Designing a nanobody against a HicB-like antitoxin protein

Our target is a bacterial protein containing a HicB-like antitoxin domain.

Target sequence: MREVIIYHGEDSYWIAECPSLPGCISQGKTKEEAIQNAKEAISCYIHALEEDHLSVPSERFDAMVVAV

Starting nanobody, numbered sequentially along the chain: EVQLLESGGGLVQPGGSLRLSCAASGRTSSIKNMAWFRQAPGKERELVSEITYGGREDYADSVKGRFTISRDNSKNTLYLQMNSLKPEDTAVYYCNAIVFRGYEQVSYWGQGTLVTVSS

The two are predicted to dock like this:
């Protein structure tokens, strides 16, 4: 399972980032759409790494949101 | 590598319709987004429409309500249905795919298909 961070973008759309996969960013007009797009993008991203014979980054379990 | 091949261009009268196709081949499982761009003589290439892997569509203001983008993931084919064509739509239409390669995104382009709208 990979963590995905969902947040609202400036243009009335939702952004979904997968922090364990650098550059794997998706978006959607709703939170649900952004999540679905992220699931598909993660699958595409990992498959592309495997085709390129590159290591797939491990899943991360230590992501946190803190107030500063 | 991803290869993109456009088809469906041609000569049509104002008010007519055309349907463009873009067949993707090669490493198509890594395609994240697909889009149509166009370039009229003497002008810069401009985005016409875009569709994400999850099906989110976007359109240039000049084509909203007249053009419809769609994607058949089982055939790795992108379509553009163009209705109510105007002379200003005359251009070479290019298929574009955004692909994950390594830890980055890369764009691939087709060779283009000519659409001429004239009386």
């Amino acid at each position: 399972m990979r963590e995905v961070i969902i947040y609202h973008g400036e243009d009335s759309y939702w952004i979904a980032e997968c922090p364990s996969l650098p550059g794997c960013i998706s978006q959607g007009k709703t939170k649900e759409e952004a999540i679905q797009n992220a699931k598909e993008a993660i699958s595409c991203y990992i498959h592309a790494l495997e085709e390129d014979h590159l290591s797939v980054p491990s899943e991360r379990f230590d992501a946190m949101v803190v107030a500063v | 590598e991803v290869q993109l091949l456009e088809s469906g261009g041609g000569l049509v009268q104002p008010g007519g319709s055309l349907r463009l196709s873009c067949a993707a081949s090669g490493r198509t499982s890594s395609i994240k987004n697909m889009a149509w761009f166009r370039q009229a003589p003497g002008k810069e290439r401009e985005l016409v429409s875009e569709i994400t892997y999850g099906g989110r569509e976007d359109y240039a203001d000049s084509v909203k309500g007249r053009f419809t983008i769609s994607r058949d993931n089982s055939k790795n084919t992108l379509y553009l249905q163009m209705n109510s064509l105007k002379p200003e739509d005359t251009a070479v239409y290019y298929c574009n795919a955004i692909v994950f390669r390594g830890y980055e995104q890369v764009s691939y382009w087709g060779q283009g298909t000519l659409v001429t709208v004239s009386s």

Every structure and every shift in binding here comes from computation, not measurement.

We begin with two replacements in the binder: histidine in place of Glu57 in CDR2 and tryptophan in place of Phe100 in CDR3. Glu57 has no steady partner, while Phe100 rests against the target's Cys24, Ala41, Cys44 and Tyr45. The change seems to hurt predicted binding badly. No reliable bound structure emerges, so we can only guess that tryptophan is too bulky for that patch.

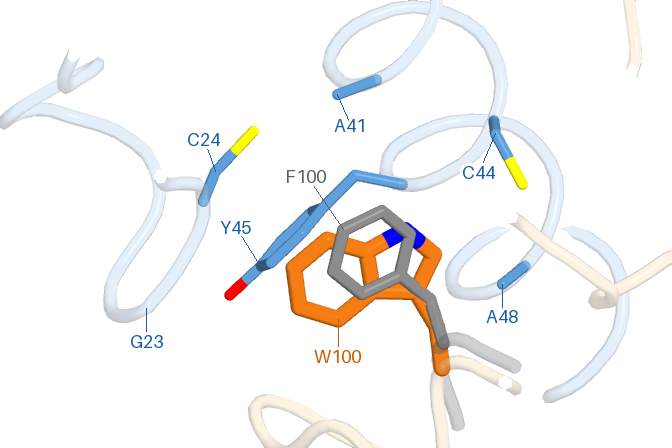
Tryptophan in place of Phe100, with the old side chain gray, the new one orange, and target residues including Cys24, Cys44 and Tyr45 blue. Dashes in these pictures mark polar contacts in a single prediction; a bond that most other predictions lack is treated as absent in the text.

Back on the starting binder, we have aspartate in place of Ser30, isoleucine in place of Thr52, and proline in place of both Arg101 and Tyr103. Ser30, in CDR1, lies against target Ala48, while Thr52 and Arg101 graze target Asn37 and Asp52, respectively. Tyr103 nestles among the target's Tyr45, Leu49, Leu54 and Pro57 and hydrogen-bonds to its Ser55. This variant is predicted to be a far worse binder than the running best. Its placement is uncertain, but two prolines could distort CDR3, besides costing it a ring.

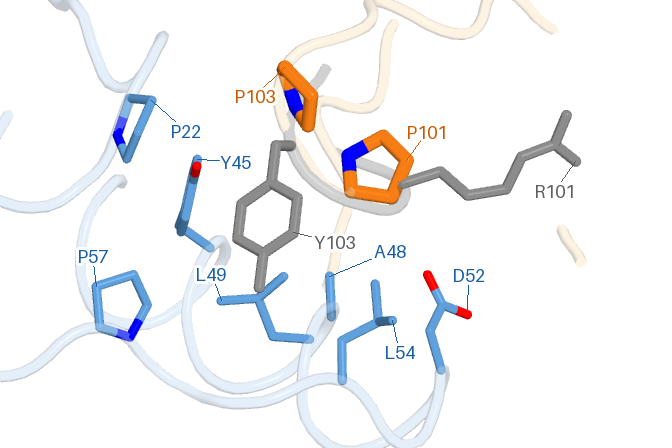
Prolines in place of Arg101 and Tyr103, with target Tyr45, Leu49 and Asp52.

Now take leucine in place of Ser29, valine in place of Phe100, lysine in place of Gly102 and arginine in place of Tyr103. Ser29 hydrogen-bonds to target Glu51, Gly102 skims the surface around target Leu49, and both rings meet target Tyr45. With these, the binder may well bind far less avidly, the prediction says. It finds no convincing fit, perhaps because a smaller side chain and two charges suit a nonpolar surface poorly.

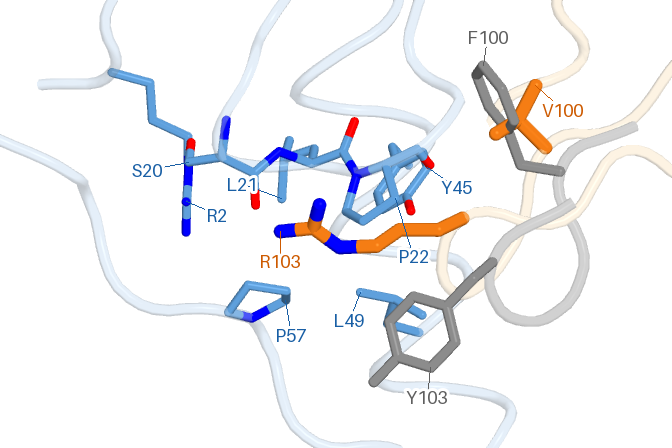
Arginine in place of Tyr103 and valine in place of Phe100, with target Pro22, Tyr45 and Leu49.

The next design has tyrosine in place of Ser29, lysine in place of Thr52, proline in place of Arg56 and methionine in place of Tyr103. Arg56, the one we haven't met, brushes target Glu33 and Asn37. If the binder takes these on, its engagement is expected to be severely impaired. There is no dependable complex to inspect. Methionine is hydrophobic, but tyrosine's flat ring and hydroxyl may be missed.

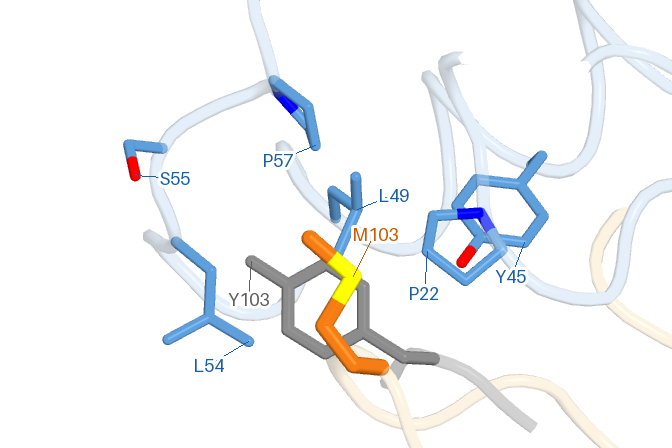
Methionine in place of Tyr103, with target Leu49, Leu54 and Ser55.

Consider tyrosine in place of Gly54, threonine in place of Gly55, aspartate in place of Arg56 and tryptophan in place of Tyr103. The backbone of Gly54 hydrogen-bonds to target Glu40, and Gly55 has no lasting contact. Introducing these sharply decreases predicted affinity and leaves the geometry unresolved. Aspartate might be repelled by the target's nearby glutamates, though we cannot separate that from the other replacements.

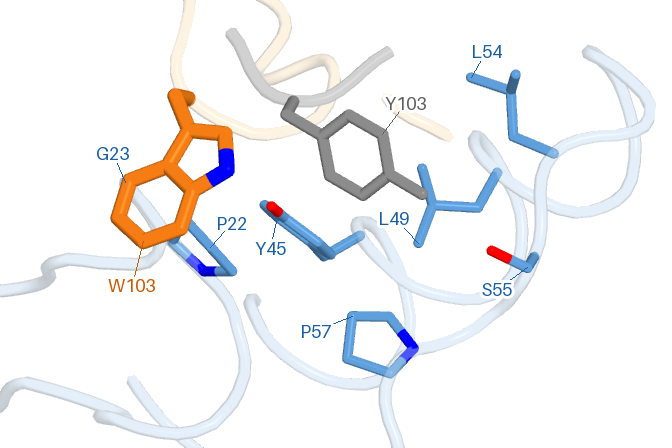
Tryptophan in place of Tyr103, with target Tyr45, Leu54 and Pro57.

Next comes asparagine in place of Gly54, beside target Glu40, with leucine in place of Val106, a CDR3 residue without a steady contact. The change seems to help predicted binding, and this becomes the running best. Asn54 keeps the backbone hydrogen bond and also leans against Glu40. The binder's Thr52 gains a hydrogen bond to the same glutamate, and its Tyr53 reaches target Ser43. A closer fit around Glu40 is the likely reason, although Leu106, still without a partner, could act indirectly.

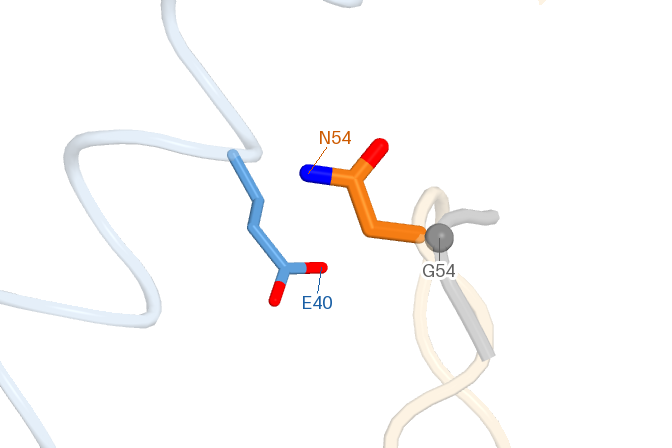
Asparagine in place of Gly54, with target Glu40.

On that background come threonine in place of Ser30, histidine in place of Tyr53, glycine in place of Phe100 and phenylalanine in place of Gly102. Tyr53 covers target Ser43 and Cys44, Phe100 fills its usual patch, and the backbone of Gly102 now bonds to target Asp52. The variant is computed to be a much worse binder than the running best. No clear arrangement appears, plausibly because stripping away the Phe100 ring leaves a hole.

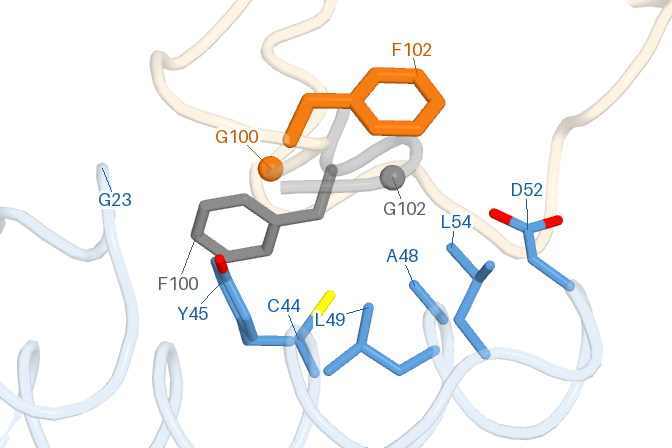
Phenylalanine in place of Gly102 and glycine in place of Phe100, with target Cys44, Tyr45 and Asp52.

Now we have phenylalanine in place of both Thr28 and Ser30, serine in place of Thr52 and lysine in place of Asp58. Thr28 has no regular partner, Ser30 meets target Ala48, Thr52 bonds to target Glu40, and Asp58 forms a salt bridge with target Lys29. With these, the modelled binder may well hold on far less avidly. Its position is unsettled; crowding at Ala48 and the reversed charge are both possible causes.

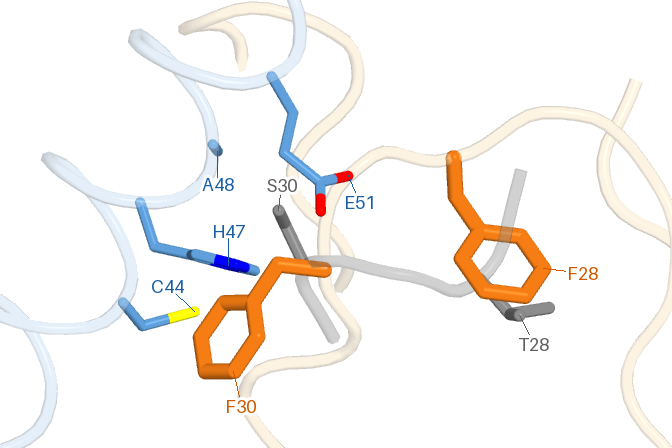
Phenylalanines in place of Thr28 and Ser30, with target His47, Ala48 and Glu51.

Within CDR2, take asparagine in place of Tyr53 and lysine in place of Asn54. Between them, the old residues touch the target's Glu40, Ser43 and Cys44. If the binder takes on this pair, its predicted engagement is greatly impaired, with no trustworthy structure. Lysine near a glutamate looks attractive, but perhaps cannot repay the lost packing.

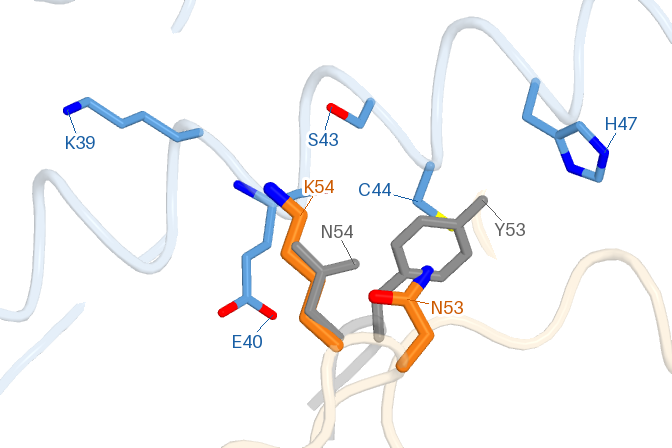
Asparagine in place of Tyr53 and lysine in place of Asn54, with target Glu40, Ser43 and Cys44.

Another design puts glycine in place of Ser30, aspartate in place of Asn54, lysine in place of Arg56 and tyrosine in place of Arg101. In the running best, Arg56 lies along target Gln36, hydrogen-bonds to target Asn37 and pairs with the charge of Glu40. Introducing these lowers computed affinity steeply. The new contacts can't be read reliably, but Asp54 would probably set one negative charge against another at Glu40.

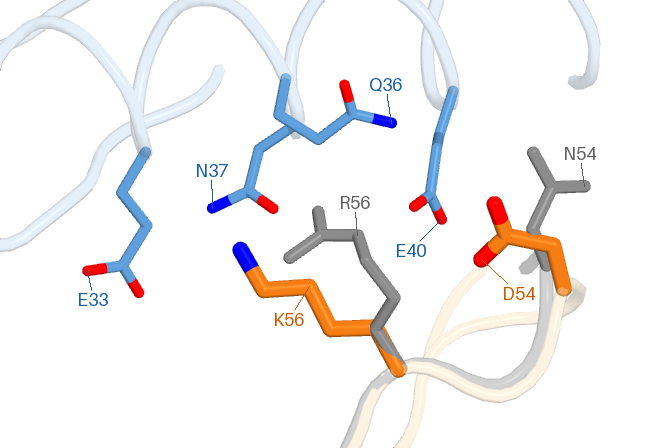
Lysine in place of Arg56 and aspartate in place of Asn54, with target Gln36, Asn37 and Glu40.

Then we have methionine in place of Ile31 and glutamate in place of Asp58. Ile31 just reaches target Cys44, and Asp58 pairs with target Lys29 while sitting near target Glu33. The change seems to do essentially nothing to predicted binding, and is not kept. Met31 touches just as lightly, while Glu58 loses the salt bridge and stays near Glu33. That suggests the bridge contributes little.

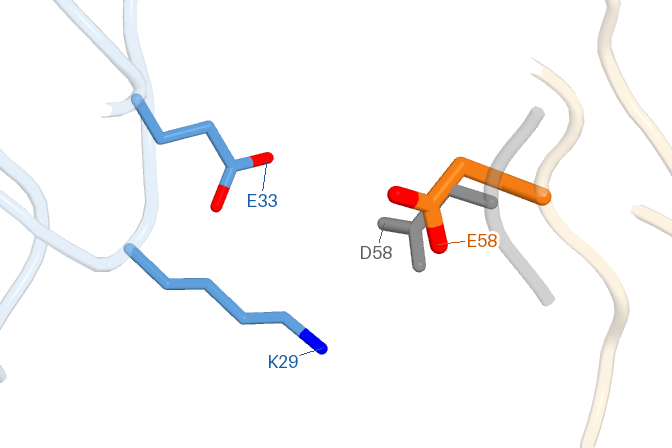
Glutamate in place of Asp58, with target Lys29 and Glu33.

Next are alanine in place of Ser30, threonine in place of Ile31, aspartate in place of Gly102 and glutamine in place of Glu104. The first three touch target Ala48, Cys44 and Asp52, respectively; Glu104 has no consistent contact. This variant is predicted to be a better binder than the running best, and takes over.

Ala30 sits against target His47 as well as Ala48, while the other new residues touch only lightly. The binder's Tyr53 gains a hydrogen bond to His47, and its Tyr103 trades packing against target Tyr45 for a backbone hydrogen bond, though Lys32 and Arg56 lose some packing. A small methyl group may suit this face of the target helix, but no replacement can take sole credit.

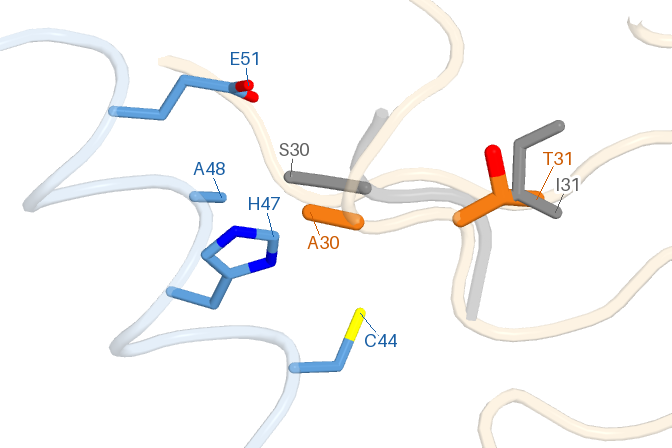
Alanine in place of Ser30 and threonine in place of Ile31, with target Cys44, His47 and Ala48.

From there, take leucine in place of Lys32 and threonine in place of Glu57. Lys32, in CDR1, hydrogen-bonds to the backbone of target Ile25, and Glu57 still lacks a partner. With these, the binder is expected to bind far less avidly. Leu32 settles against target Ala41 and Cys44, and Thr57 makes no steady contact. The Ile25 bond goes, as does the bond from binder Tyr53 to target His47, and binder Asp102 approaches the like charge of target Asp52. Those shifts may matter, but they don't tell us which replacement is responsible.

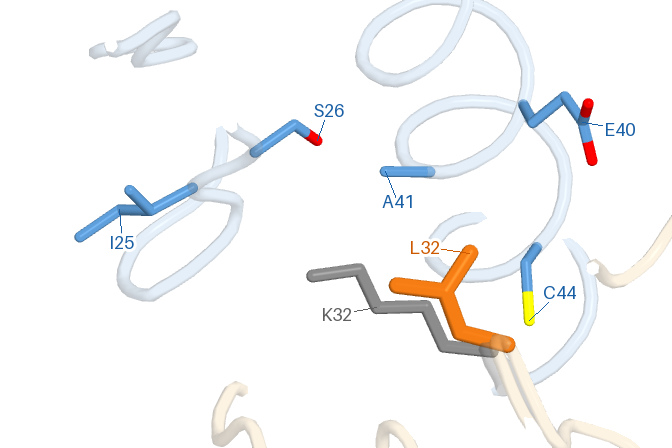
Leucine in place of Lys32, with target Ile25, Ala41 and Cys44.

The following design restores starting residues: serine in place of Ala30, isoleucine in place of Thr31, glycine in place of Asn54 and glutamate in place of Gln104. Ala30 and Asn54 press on the target helix, Thr31 grazes it, and Gln104 brushes target Pro22 and Tyr45. If the binder takes these on, its modelled engagement is impaired. Ser30 bonds to the backbone of target Ala48 but leaves His47, Gly54 gives up packing against target Glu40, and the recently gained hydrogen bonds of Tyr53 and Tyr103 disappear. Together, those contacts appear to have been useful.

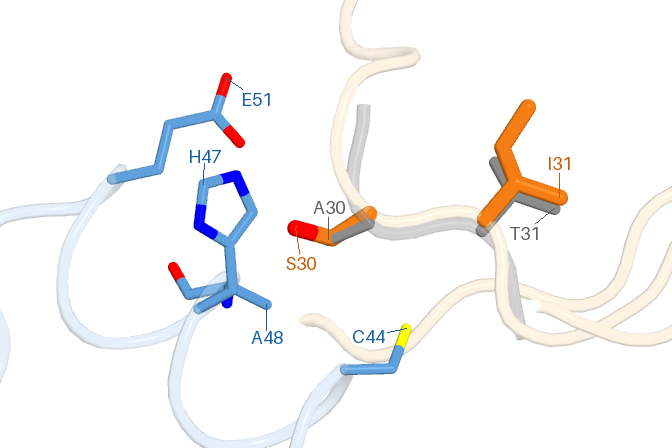
Serine in place of Ala30 and isoleucine in place of Thr31, with target Cys44, His47 and Ala48.

In CDR3, consider tyrosine in place of Phe100 and glutamine in place of Tyr103, the two rings flanking target Tyr45. Introducing them greatly decreases predicted affinity. Tyr100 retains target Cys44 and Tyr45 but loses Cys24 and Ala41, and Gln103 touches only target Leu49. The added hydroxyl may fit poorly in a nonpolar patch, and glutamine probably cannot cover what a ring did.

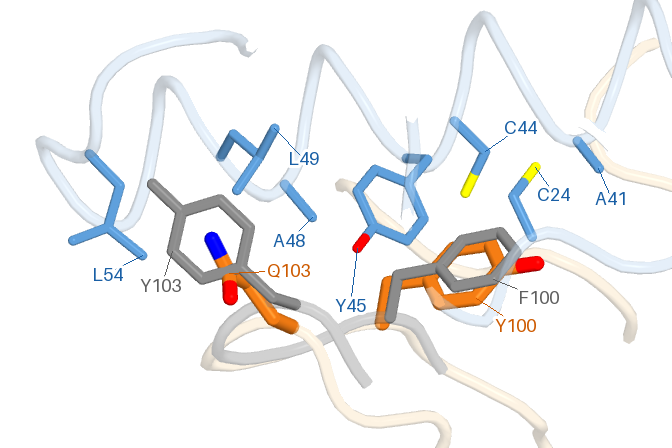
Tyrosine in place of Phe100 and glutamine in place of Tyr103, with target Cys24, Tyr45 and Leu49.

Now come lysine in place of Arg27, isoleucine in place of Thr31, glutamate in place of Asp102 and proline in place of Tyr103. Arg27 forms a salt bridge with target Asp52, and Asp102 skims target Leu54, which Tyr103 also covers. The change seems to hurt heavily in the prediction, and no credible complex results. Proline is a natural suspect, since it removes the aromatic ring and constrains the backbone.

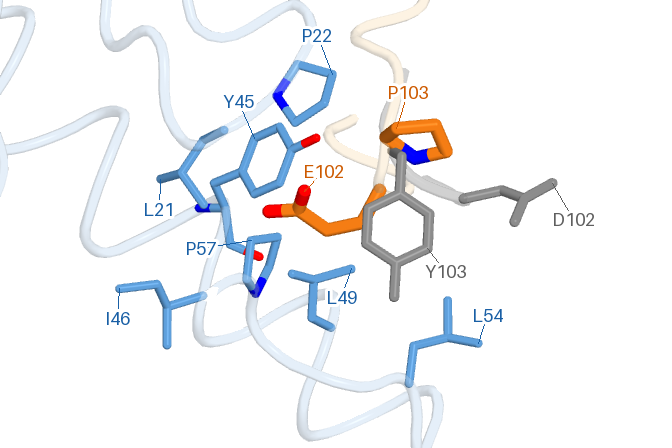
Proline in place of Tyr103 and glutamate in place of Asp102, with target Tyr45, Leu49 and Leu54.

Next is leucine in place of Lys32, this time with lysine in place of Asn33. Lys32 bonds to the backbone of target Ile25, and Asn33 has no stable contact. The variant is predicted to be a better binder than the running best, and both replacements are carried forward. Leu32 again meets target Ala41 and Cys44, a good chemical match, but now binder Tyr53 keeps its bond to target His47 and adds packing and a backbone hydrogen bond at target Glu40. The same leucine fared badly alongside Thr57, so its companion evidently matters. Lys33 might shape the loop or complement the acidic target, but it has no steady contact to explain the difference.

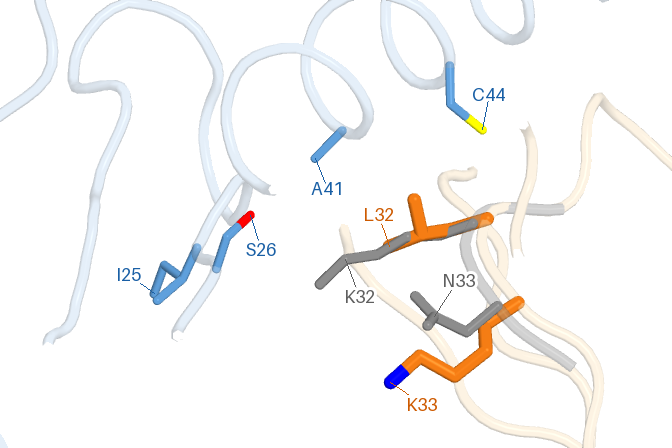
Leucine in place of Lys32 and lysine in place of Asn33, with target Ile25, Ala41 and Cys44.

To this we add lysine in place of Thr28, valine in place of Ala30, histidine in place of Thr52 and asparagine in place of Tyr53. Thr28 remains unpartnered, Ala30 meets target His47, Ala48 and Glu51, Thr52 bonds to target Glu40, and Tyr53 stretches along the helix from Glu40 to His47. With these, the binder may well bind much less avidly, by the computation. We get no reliable placement, but shortening Tyr53 plausibly sacrifices a broad contact.

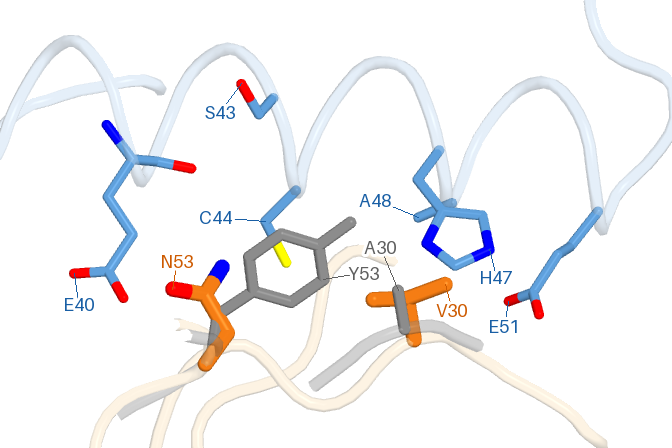
Asparagine in place of Tyr53 and valine in place of Ala30, with target Glu40, Cys44 and His47.

Take tryptophan in place of Ala30, which rests on target His47 and Ala48, and leucine in place of Tyr103, which covers target Leu49, Leu54 and Pro57. If the binder takes these on, its engagement is expected to be strongly impaired. Trp30 lies against target Tyr45, Ala48 and Leu49 and bonds to Asp52, but Leu103 reaches only target Pro22, and the binder's Tyr53 and Asn54 lose their backbone bonds to target Glu40. The binder seems to shift, gaining contacts at the expense of better ones.

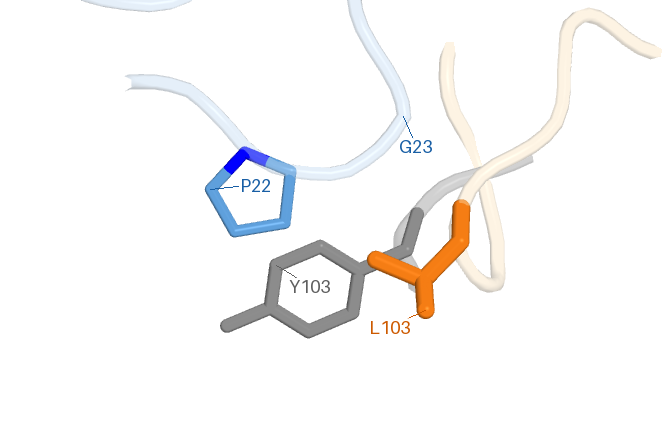
Leucine in place of Tyr103, with target Pro22 and Gly23.

The best design overall is therefore the one that acquired Leu32 and Lys33, on top of Ala30, Thr31, Asn54, Asp102, Gln104 and Leu106. It is predicted to bind far better than the starting nanobody, and its interface is modelled with confidence.

Its sequence: EVQLLESGGGLVQPGGSLRLSCAASGRTSATLKMAWFRQAPGKERELVSEITYNGREDYADSVKGRFTISRDNSKNTLYLQMNSLKPEDTAVYYCNAIVFRDYQQLSYWGQGTLVTVSS

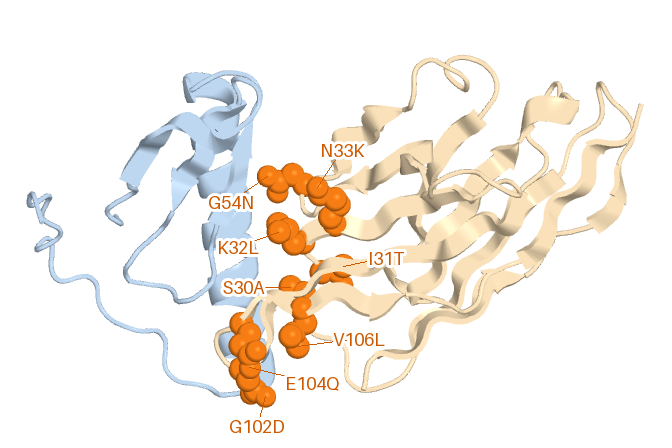
The whole final complex, with the target pale blue, the binder pale orange, and side chains that differ from the start as orange spheres.

So what does this target want? The predictions favor three aromatic residues on the binder: Phe100 on the patch formed by target Cys24, Ala41, Cys44 and Tyr45; Tyr103 against target Leu49, Leu54 and Pro57, bonding to Ser55; and Tyr53 along the target helix. They favor surrounding target Glu40 with polar and positive partners, here Thr52, Asn54 and Arg56. In CDR1, the favored design keeps Arg27 opposite target Asp52, a small alanine at position 30, and a hydrophobic Leu32 accompanied by Lys33.

The replacements always came in groups, so advice on any single position is an inference. With that caution, the predictions favor avoiding bulk at binder position 30, a charge at 54, prolines in the contacting loops and, above all, replacement of Tyr53, Phe100 or Tyr103.